# Editing a minibinder against a PqqD family protein

The target, a PqqD family protein from Enterocloster bolteae: MKDLSYKMNENLVQRQSGETLMVYNSVTSEIYELNSVSADIFTYLSENKPLDKLIDWIFEMYQVSQEDKKEIEEEVSELLKRFISCEIIYIDNTEM

The starting design, a 66-residue minibinder: DPPMRPYRADIRYEGDRVILTLTMRDGDKVYAQTFEGPATVDIEDFVFDPMAIHMAYVAARQAAEQ

Predicted starting complex, target first:
Amino acid sequence: MKDLSYKMNENLVQRQSGETLMVYNSVTSEIYELNSVSADIFTYLSENKPLDKLIDWIFEMYQVSQEDKKEIEEEVSELLKRFISCEIIYIDNTEM
Amino acid sequence: DPPMRPYRADIRYEGDRVILTLTMRDGDKVYAQTFEGPATVDIEDFVFDPMAIHMAYVAARQAAEQ
């Protein structure tokens, strides 16, 4: 979906510990240990950057080879689904 | 190595103490640790410092089980 908008949950607290990012949701009583790639994606989203440019940003940042792109897309999609289900982000599905 | 690993942070107050139980579930395996402190602590700080200890505990337990 091209023009999806999203919002970050404003009640999250975070703390960096080495290469991992800890994210605490006090409303759900859950803490998440994010690896370095997931932390970079979390940070991208926390800066209100465009969701439809996320995958290209990842491909460039990590210099993803052409043959790996499909696998990386699937992994990012799975992570975004987890962010939604954990209320880290909220998707606005209102079409323009 | 996993992209996102979830934990639960259960908080209860007993008099002038706060009790934090951190739990990680991996299939049928449950790794739990309990921490306590004065009820006056900043709860966000009280969650994160024990969390670092708990992650190391879980890693050690998983290594010993394999």
């Amino acid at each position: 979906m091209k023009d999806l908008s999203y919002k970050m949950n404003e009640n999250l607290v975070q703390r960096q510990s080495g290469e991992t990012l800890m994210v605490y949701n006090s409303v759900t009583s859950e803490i998440y240990e994010l690896n370095s790639v997931s932390a970079d994606i979390f940070t991208y989203l926390s800066e209100n950057k465009p969701l439809d440019k996320l995958i290209d940003w990842i491909f460039e940042m990590y210099q993803v080879s052409q043959e790996d792109k499909k696998e990386i897309e699937e992994e990012v999609s799975e992570l975004l689904k987890r962010f939604i289900s954990c209320e880290i982000i909220y998707i606005d599905n209102t079409e323009m | 190595d996993p992209p996102m690993r979830p934990y639960r942070a259960d908080i209860r107050y007993e008099g002038d103490r706060v009790i934090l139980t951190l739990t990680m579930r991996d299939g049928d395996k449950v790794y739990a640790q309990t921490f306590e402190g004065p009820a006056t602590v900043d709860i966000e700080d009280f969650v994160f410092d024990p969390m670092a200890i708990h992650m190391a505990y879980v890693a050690a337990r998983q290594a010993a089980e394999q």

In the starting model, the binder's first strand paired with the target's backbone around I31 and E33, placing binder M4 among target Y32, L34, L79, R82, F83 and C86. The binder's helix lay across the target's strands near V13, R15, M22 and Y24.

All structures and binding effects here were computed, not measured. Each candidate was one edit to the current lead, initially the starting design, and an edit was carried forward only if it improved on that lead.

## 1. R5N

Swapping in R5N, on the binder's first strand, gave a much weaker predicted binder. R5 had made a backbone hydrogen bond with target E33, whereas asparagine only grazed target I31. Binder P3 also lost its hydrogen bonds to target N35 and S38, suggesting that the start of the strand had loosened.

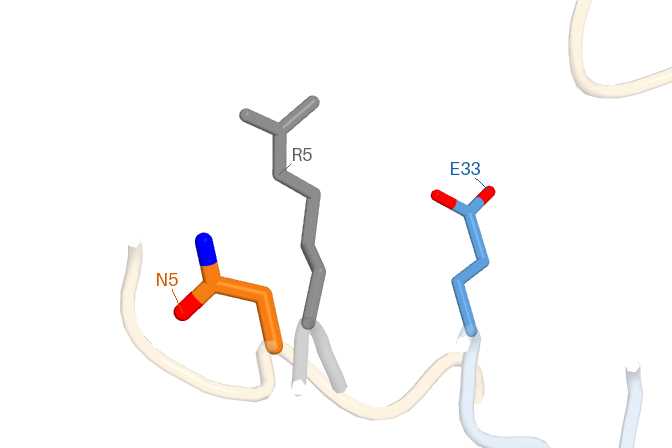
R5N near target E33, with the old side chain in gray, the new one in orange and target residues in blue. The close-ups each come from a single predicted structure, whose polar contacts are dashed; the description keeps to bonds found in a majority of the models.

## 2. F48Q

After F48Q, in the binder's helix, predicted affinity was lower. The phenylalanine ring had rested against target V13, Q14, R15, M22 and Y24. Glutamine kept V13 and hydrogen-bonded through its backbone to R15, apparently a poor trade for broad nonpolar contact.

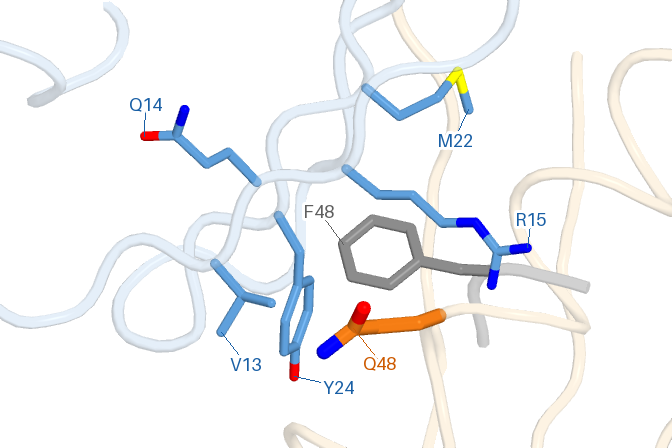
F48Q with target V13, Q14, R15, M22 and Y24.

## 3. F48L

The affinity computed for F48L trailed the current lead's by a wide margin. Leucine still reached target V13, R15 and M22 but missed Q14 and Y24, and binder D49 lost its salt bridge to R15. Being hydrophobic was seemingly not enough here.

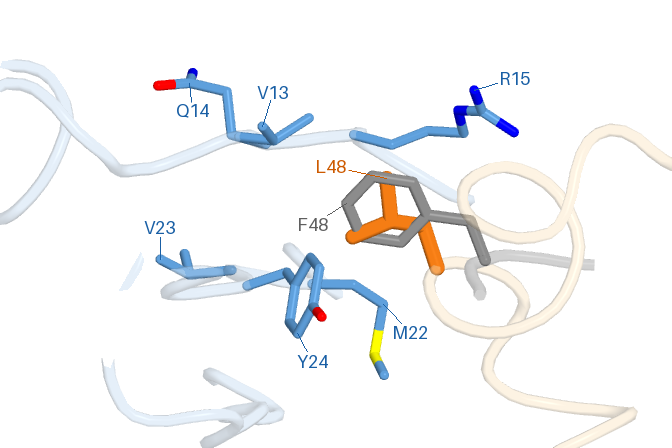
F48L with target V13, Q14, R15, M22, V23 and Y24.

## 4. Y7L

With Y7L in the first strand, the binder was predicted to be far weaker. Leucine preserved the backbone pairing with target I31 but had no hydroxyl to replace tyrosine's hydrogen bond to target E33. Binder M51 and M55 also lost contact with I31 and E33, respectively, so tyrosine may have helped seat the helix too.

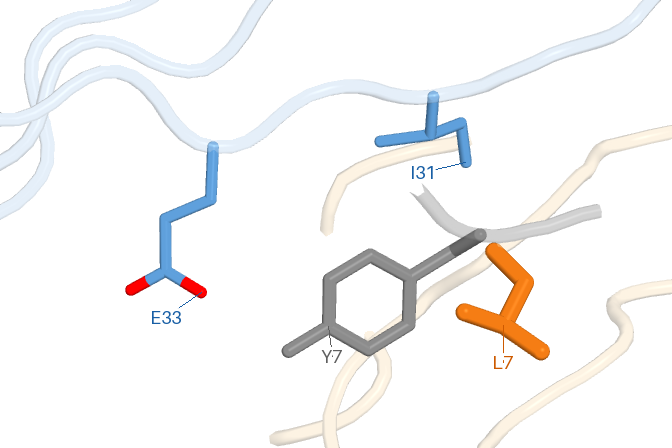
Y7L beside target I31 and E33.

## 5. M4F

After M4F, modelled affinity fell sharply. Phenylalanine touched the same largely hydrophobic pocket as methionine, lined by target Y32, L34, L79, R82, F83 and C86, so the contacts did not explain the drop. A rigid ring may fit there less comfortably than a flexible chain.

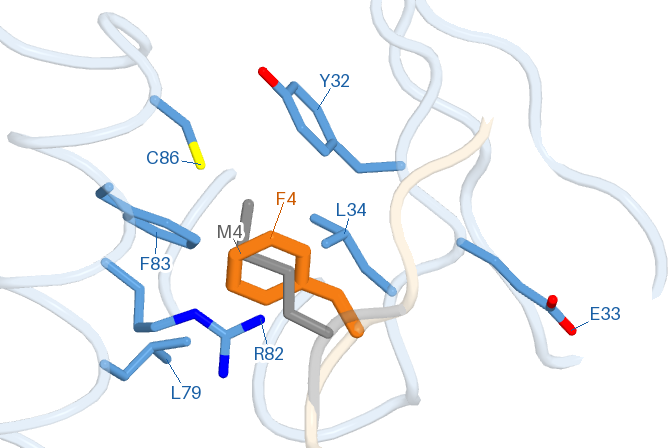
M4F among target Y32, E33, L34, L79, R82, F83 and C86.

## 6. F48Y

F48Y conferred a predicted affinity far below the current lead's. Tyrosine adds only a hydroxyl, yet it kept just target V13 and R15 from the original patch, and binder D49's salt bridge to R15 disappeared. The patch may not have accommodated a polar tip on the ring.

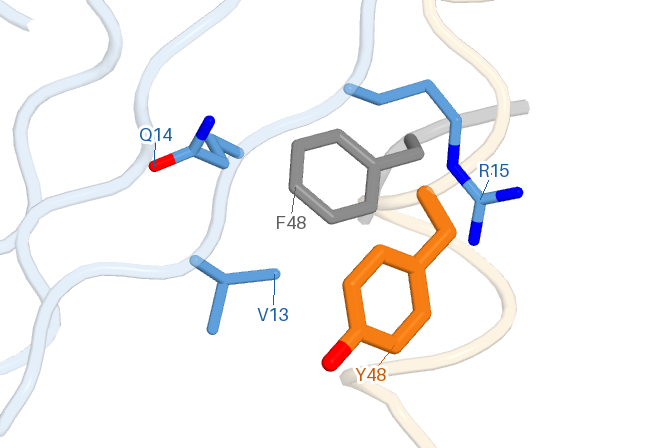
F48Y near target V13, Q14 and R15, with the old binder superimposed on the new pose.

## 7. F48A

Swapping in F48A left a weaker binder in the prediction. Alanine merely brushed target R15 and M22, and neighboring binder V47 lost target I31. Removing the ring cost less than replacing it with leucine or tyrosine, so lost contact alone could not account for the outcomes at this position.

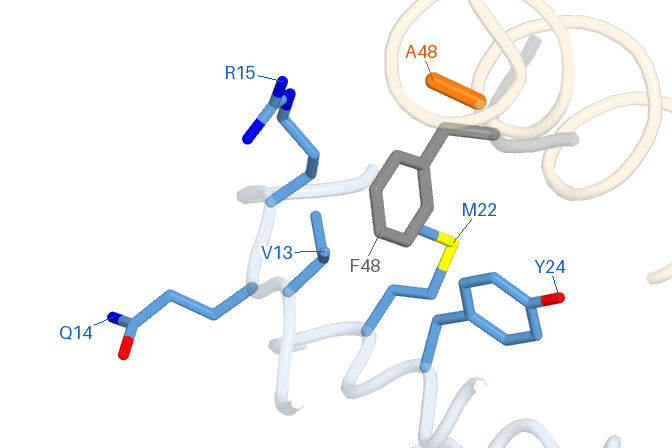
F48A with target V13, Q14, R15, M22 and Y24.

## 8. E44R

After E44R, in the helix, expected affinity was much lower. Glutamate had leaned against target V13, but with arginine the complex could not be modelled reliably. Repulsion from nearby target R15 was a plausible cause, though unconfirmed.

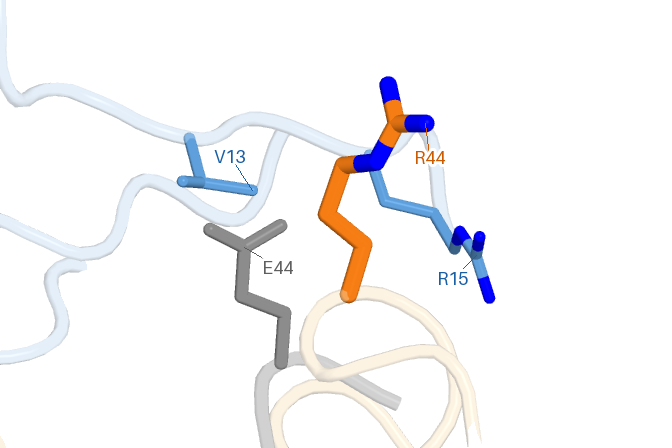
E44R near target V13 and R15.

## 9. L22Y

The predicted affinity of L22Y, on the binder's second strand, fell far short of the current lead's. Tyrosine made fuller contact with target I31, which leucine had only skimmed. However, binder M51 lost target M22 and I31, and binder D49 lost its salt bridge to target R15. The larger side chain may have disturbed the helix.

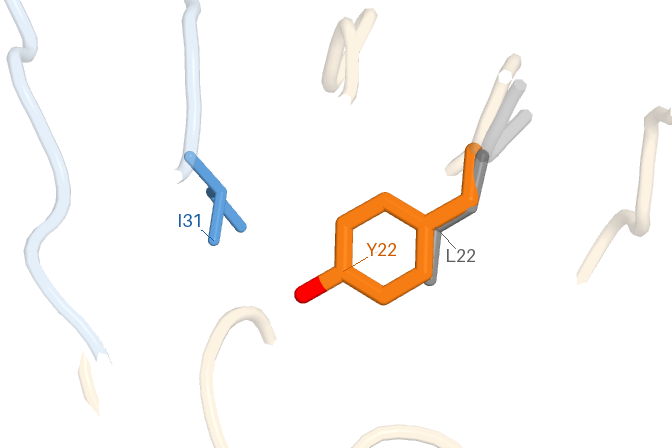
Binder edit L22Y beside target I31.

## 10. R5D

With R5D, the binder ended up much weaker by prediction. Aspartate touched target Y32 and E33 and hydrogen-bonded to E33's backbone, but the original backbone-to-backbone bond was gone and two negative charges now sat close together. As with asparagine, binder P3 let go of target N35 and S38.

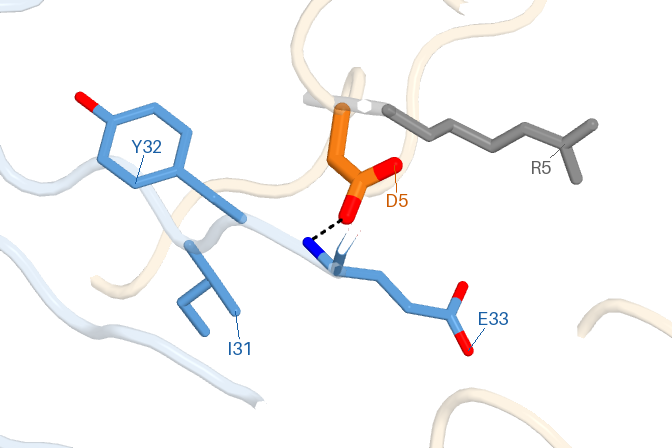
R5D with target I31, Y32 and E33.

## 11. F48R

After F48R, computed affinity was lower. Of the ring's former partners, arginine retained only target V13, and binder D45 lost its salt bridge to target R15. A positive side chain was probably ill suited to a largely nonpolar patch bordered by another arginine.

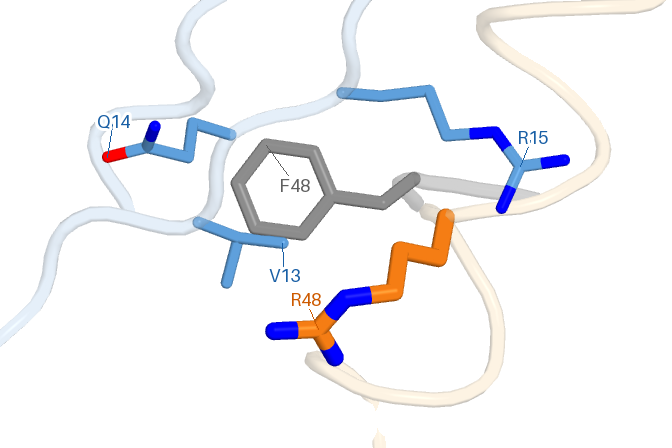
F48R near target V13, Q14 and R15, with the old binder overlaid on the new pose.

## 12. R5Y

The affinity predicted for R5Y lagged far behind the current lead's. The backbone bond to target E33 survived, but binder Y7 and M55 both lost their contacts with that glutamate. Every replacement for R5 had removed a positive charge and disrupted some interaction with E33, hinting that arginine helped organize this region even without a salt bridge.

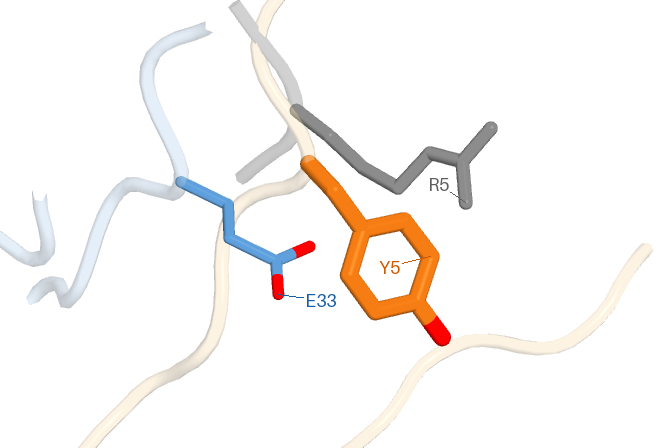
R5Y beside target E33.

## 13. L22F

Swapping in L22F produced a weaker predicted binder. Phenylalanine, like leucine, only grazed target I31, so the contacts offered no explanation. Taken with tyrosine, the result suggested that an aromatic ring fitted poorly at binder position 22.

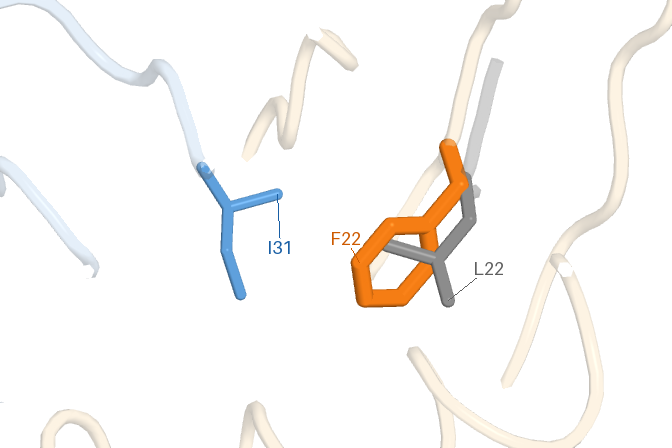
Binder edit L22F beside target I31.

## 14. D45A

After D45A, in the helix, predicted affinity was about the same, and the starting design remained the current lead. Alanine gave up the salt bridge to target R15 and hardly reached it. Binder D49 still paired with that arginine, which may have made D45 dispensable.

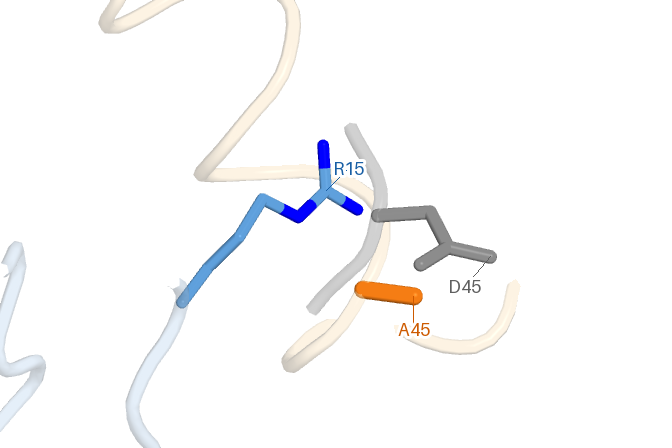
D45A beside target R15.

## 15. F48E

F48E conferred a much lower expected affinity than the current lead's. No dependable binding arrangement emerged, leaving no new contacts to inspect. Placing a carboxylate against target V13, M22 and Y24 would probably be costly, even with R15 nearby.

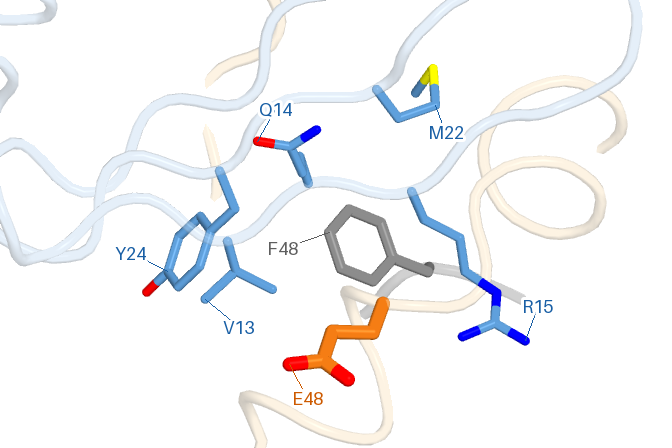
F48E with target V13, Q14, R15, M22 and Y24.

## 16. I11N

With I11N in the first strand, the predicted binder was far weaker. Isoleucine had made only glancing contact with target Y24, yet the asparagine version could not be placed with confidence. Isoleucine favors strands and hydrophobic cores, so it may have been supporting the binder's own fold.

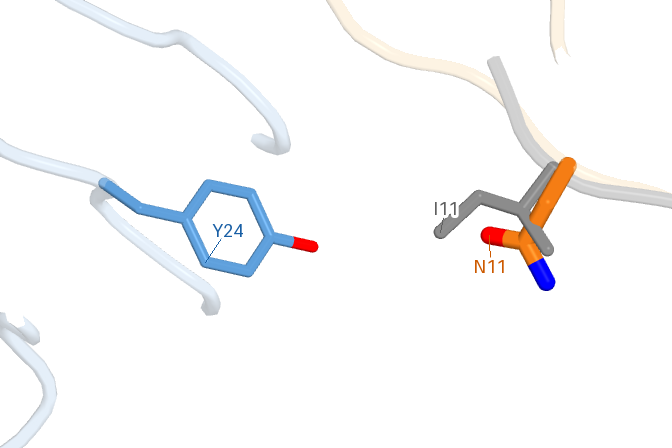
I11N near target Y24.

## 17. M4W

After M4W, modelled affinity was lower. Tryptophan found no consistent contact in methionine's pocket, and binder P3 and R5 lost their hydrogen bonds to the target. This again suggested a poor fit for rings, though the contacts did not show why the penalty was milder than phenylalanine's.

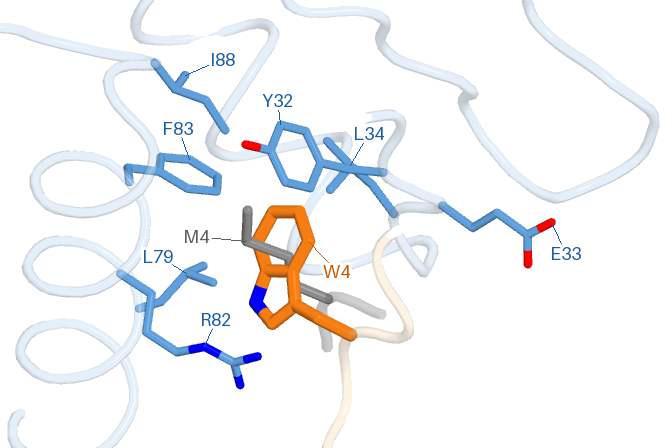
M4W with target Y32, E33, L34, L79, R82, F83 and I88.

## 18. P6E

The predicted affinity of P6E, in the first strand, exceeded the current lead's, and this candidate took its place. Glutamate kept proline's contact with target Y32 and added a salt bridge to target R82, despite the like charge of target E30 nearby. Replacing proline also supplied a backbone NH and may have let the strand adopt a more regular shape.

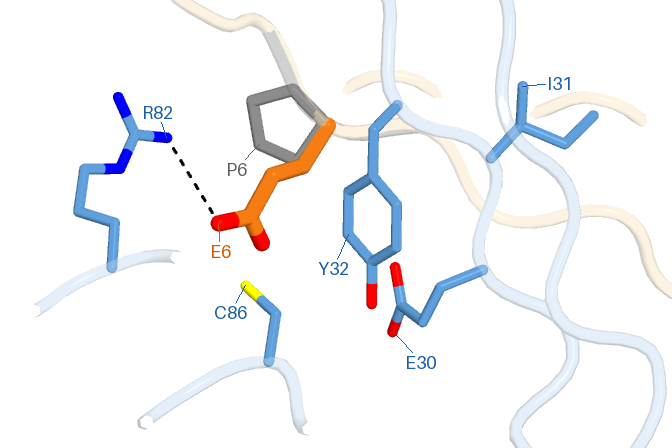
P6E with target E30, I31, Y32, R82 and C86.

## 19. A52E

Swapping A52E into the helix of the P6E lead gave a stronger predicted binder, and the edit was kept. Alanine had made no lasting contact with the target. The longer glutamate hydrogen-bonded to target S17 and lay against both S17 and M22, probably helping by extending the helix's footprint.

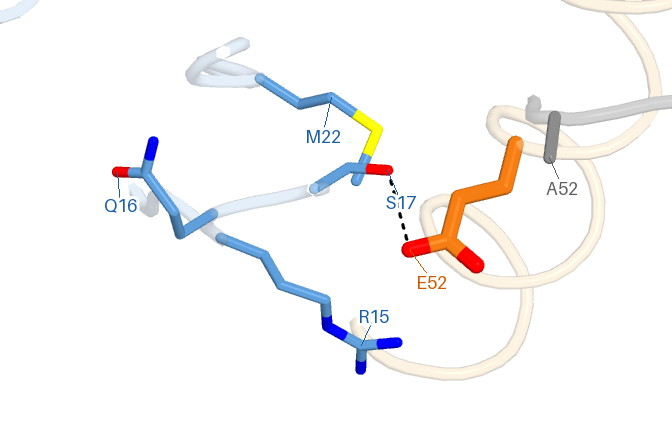
A52E with target R15, Q16, S17 and M22.

## The final design

The best design overall carried P6E and A52E: DPPMREYRADIRYEGDRVILTLTMRDGDKVYAQTFEGPATVDIEDFVFDPMEIHMAYVAARQAAEQ

Its predicted binding was far better than the starting design's, and its interface was modelled with confidence. Binder E6 still touched target Y32, but its salt bridge to R82 was absent from this model, so that bridge was an uncertain explanation for the gain.

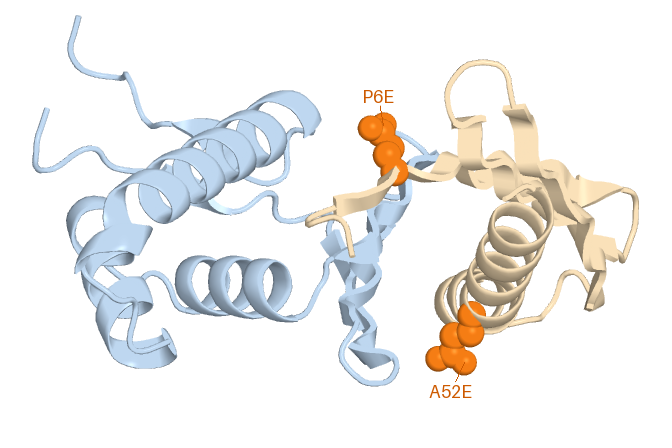
The whole final complex, with the target in pale blue, the binder in pale orange and the side chains that differ from the start as orange spheres.

## What this target wants

The predictions favored a binder strand paired with the target's backbone, through binder P3, R5, Y7 and A9 to target N35, E33, I31 and S29, respectively. Along it, they preferred flexible methionine at binder position 4 for the pocket around target L34, L79 and F83. They also favored arginine at 5, glutamate over proline at 6, and tyrosine at 7 to hydrogen-bond with target E33.

On the binder's helix, they favored phenylalanine at 48 over every alternative tried, covering the patch around target V13, M22 and Y24. Glutamate at 52 usefully reached target S17. Near target R15, binder D45 appeared optional, while D49 supplied a salt bridge but was never edited itself.

The predictions disfavored aromatic rings at binder positions 4 and 22, arginine at 44 and asparagine at 11. The results for binder I11 and L22 suggested preserving aliphatic side chains there, even though they scarcely met the target.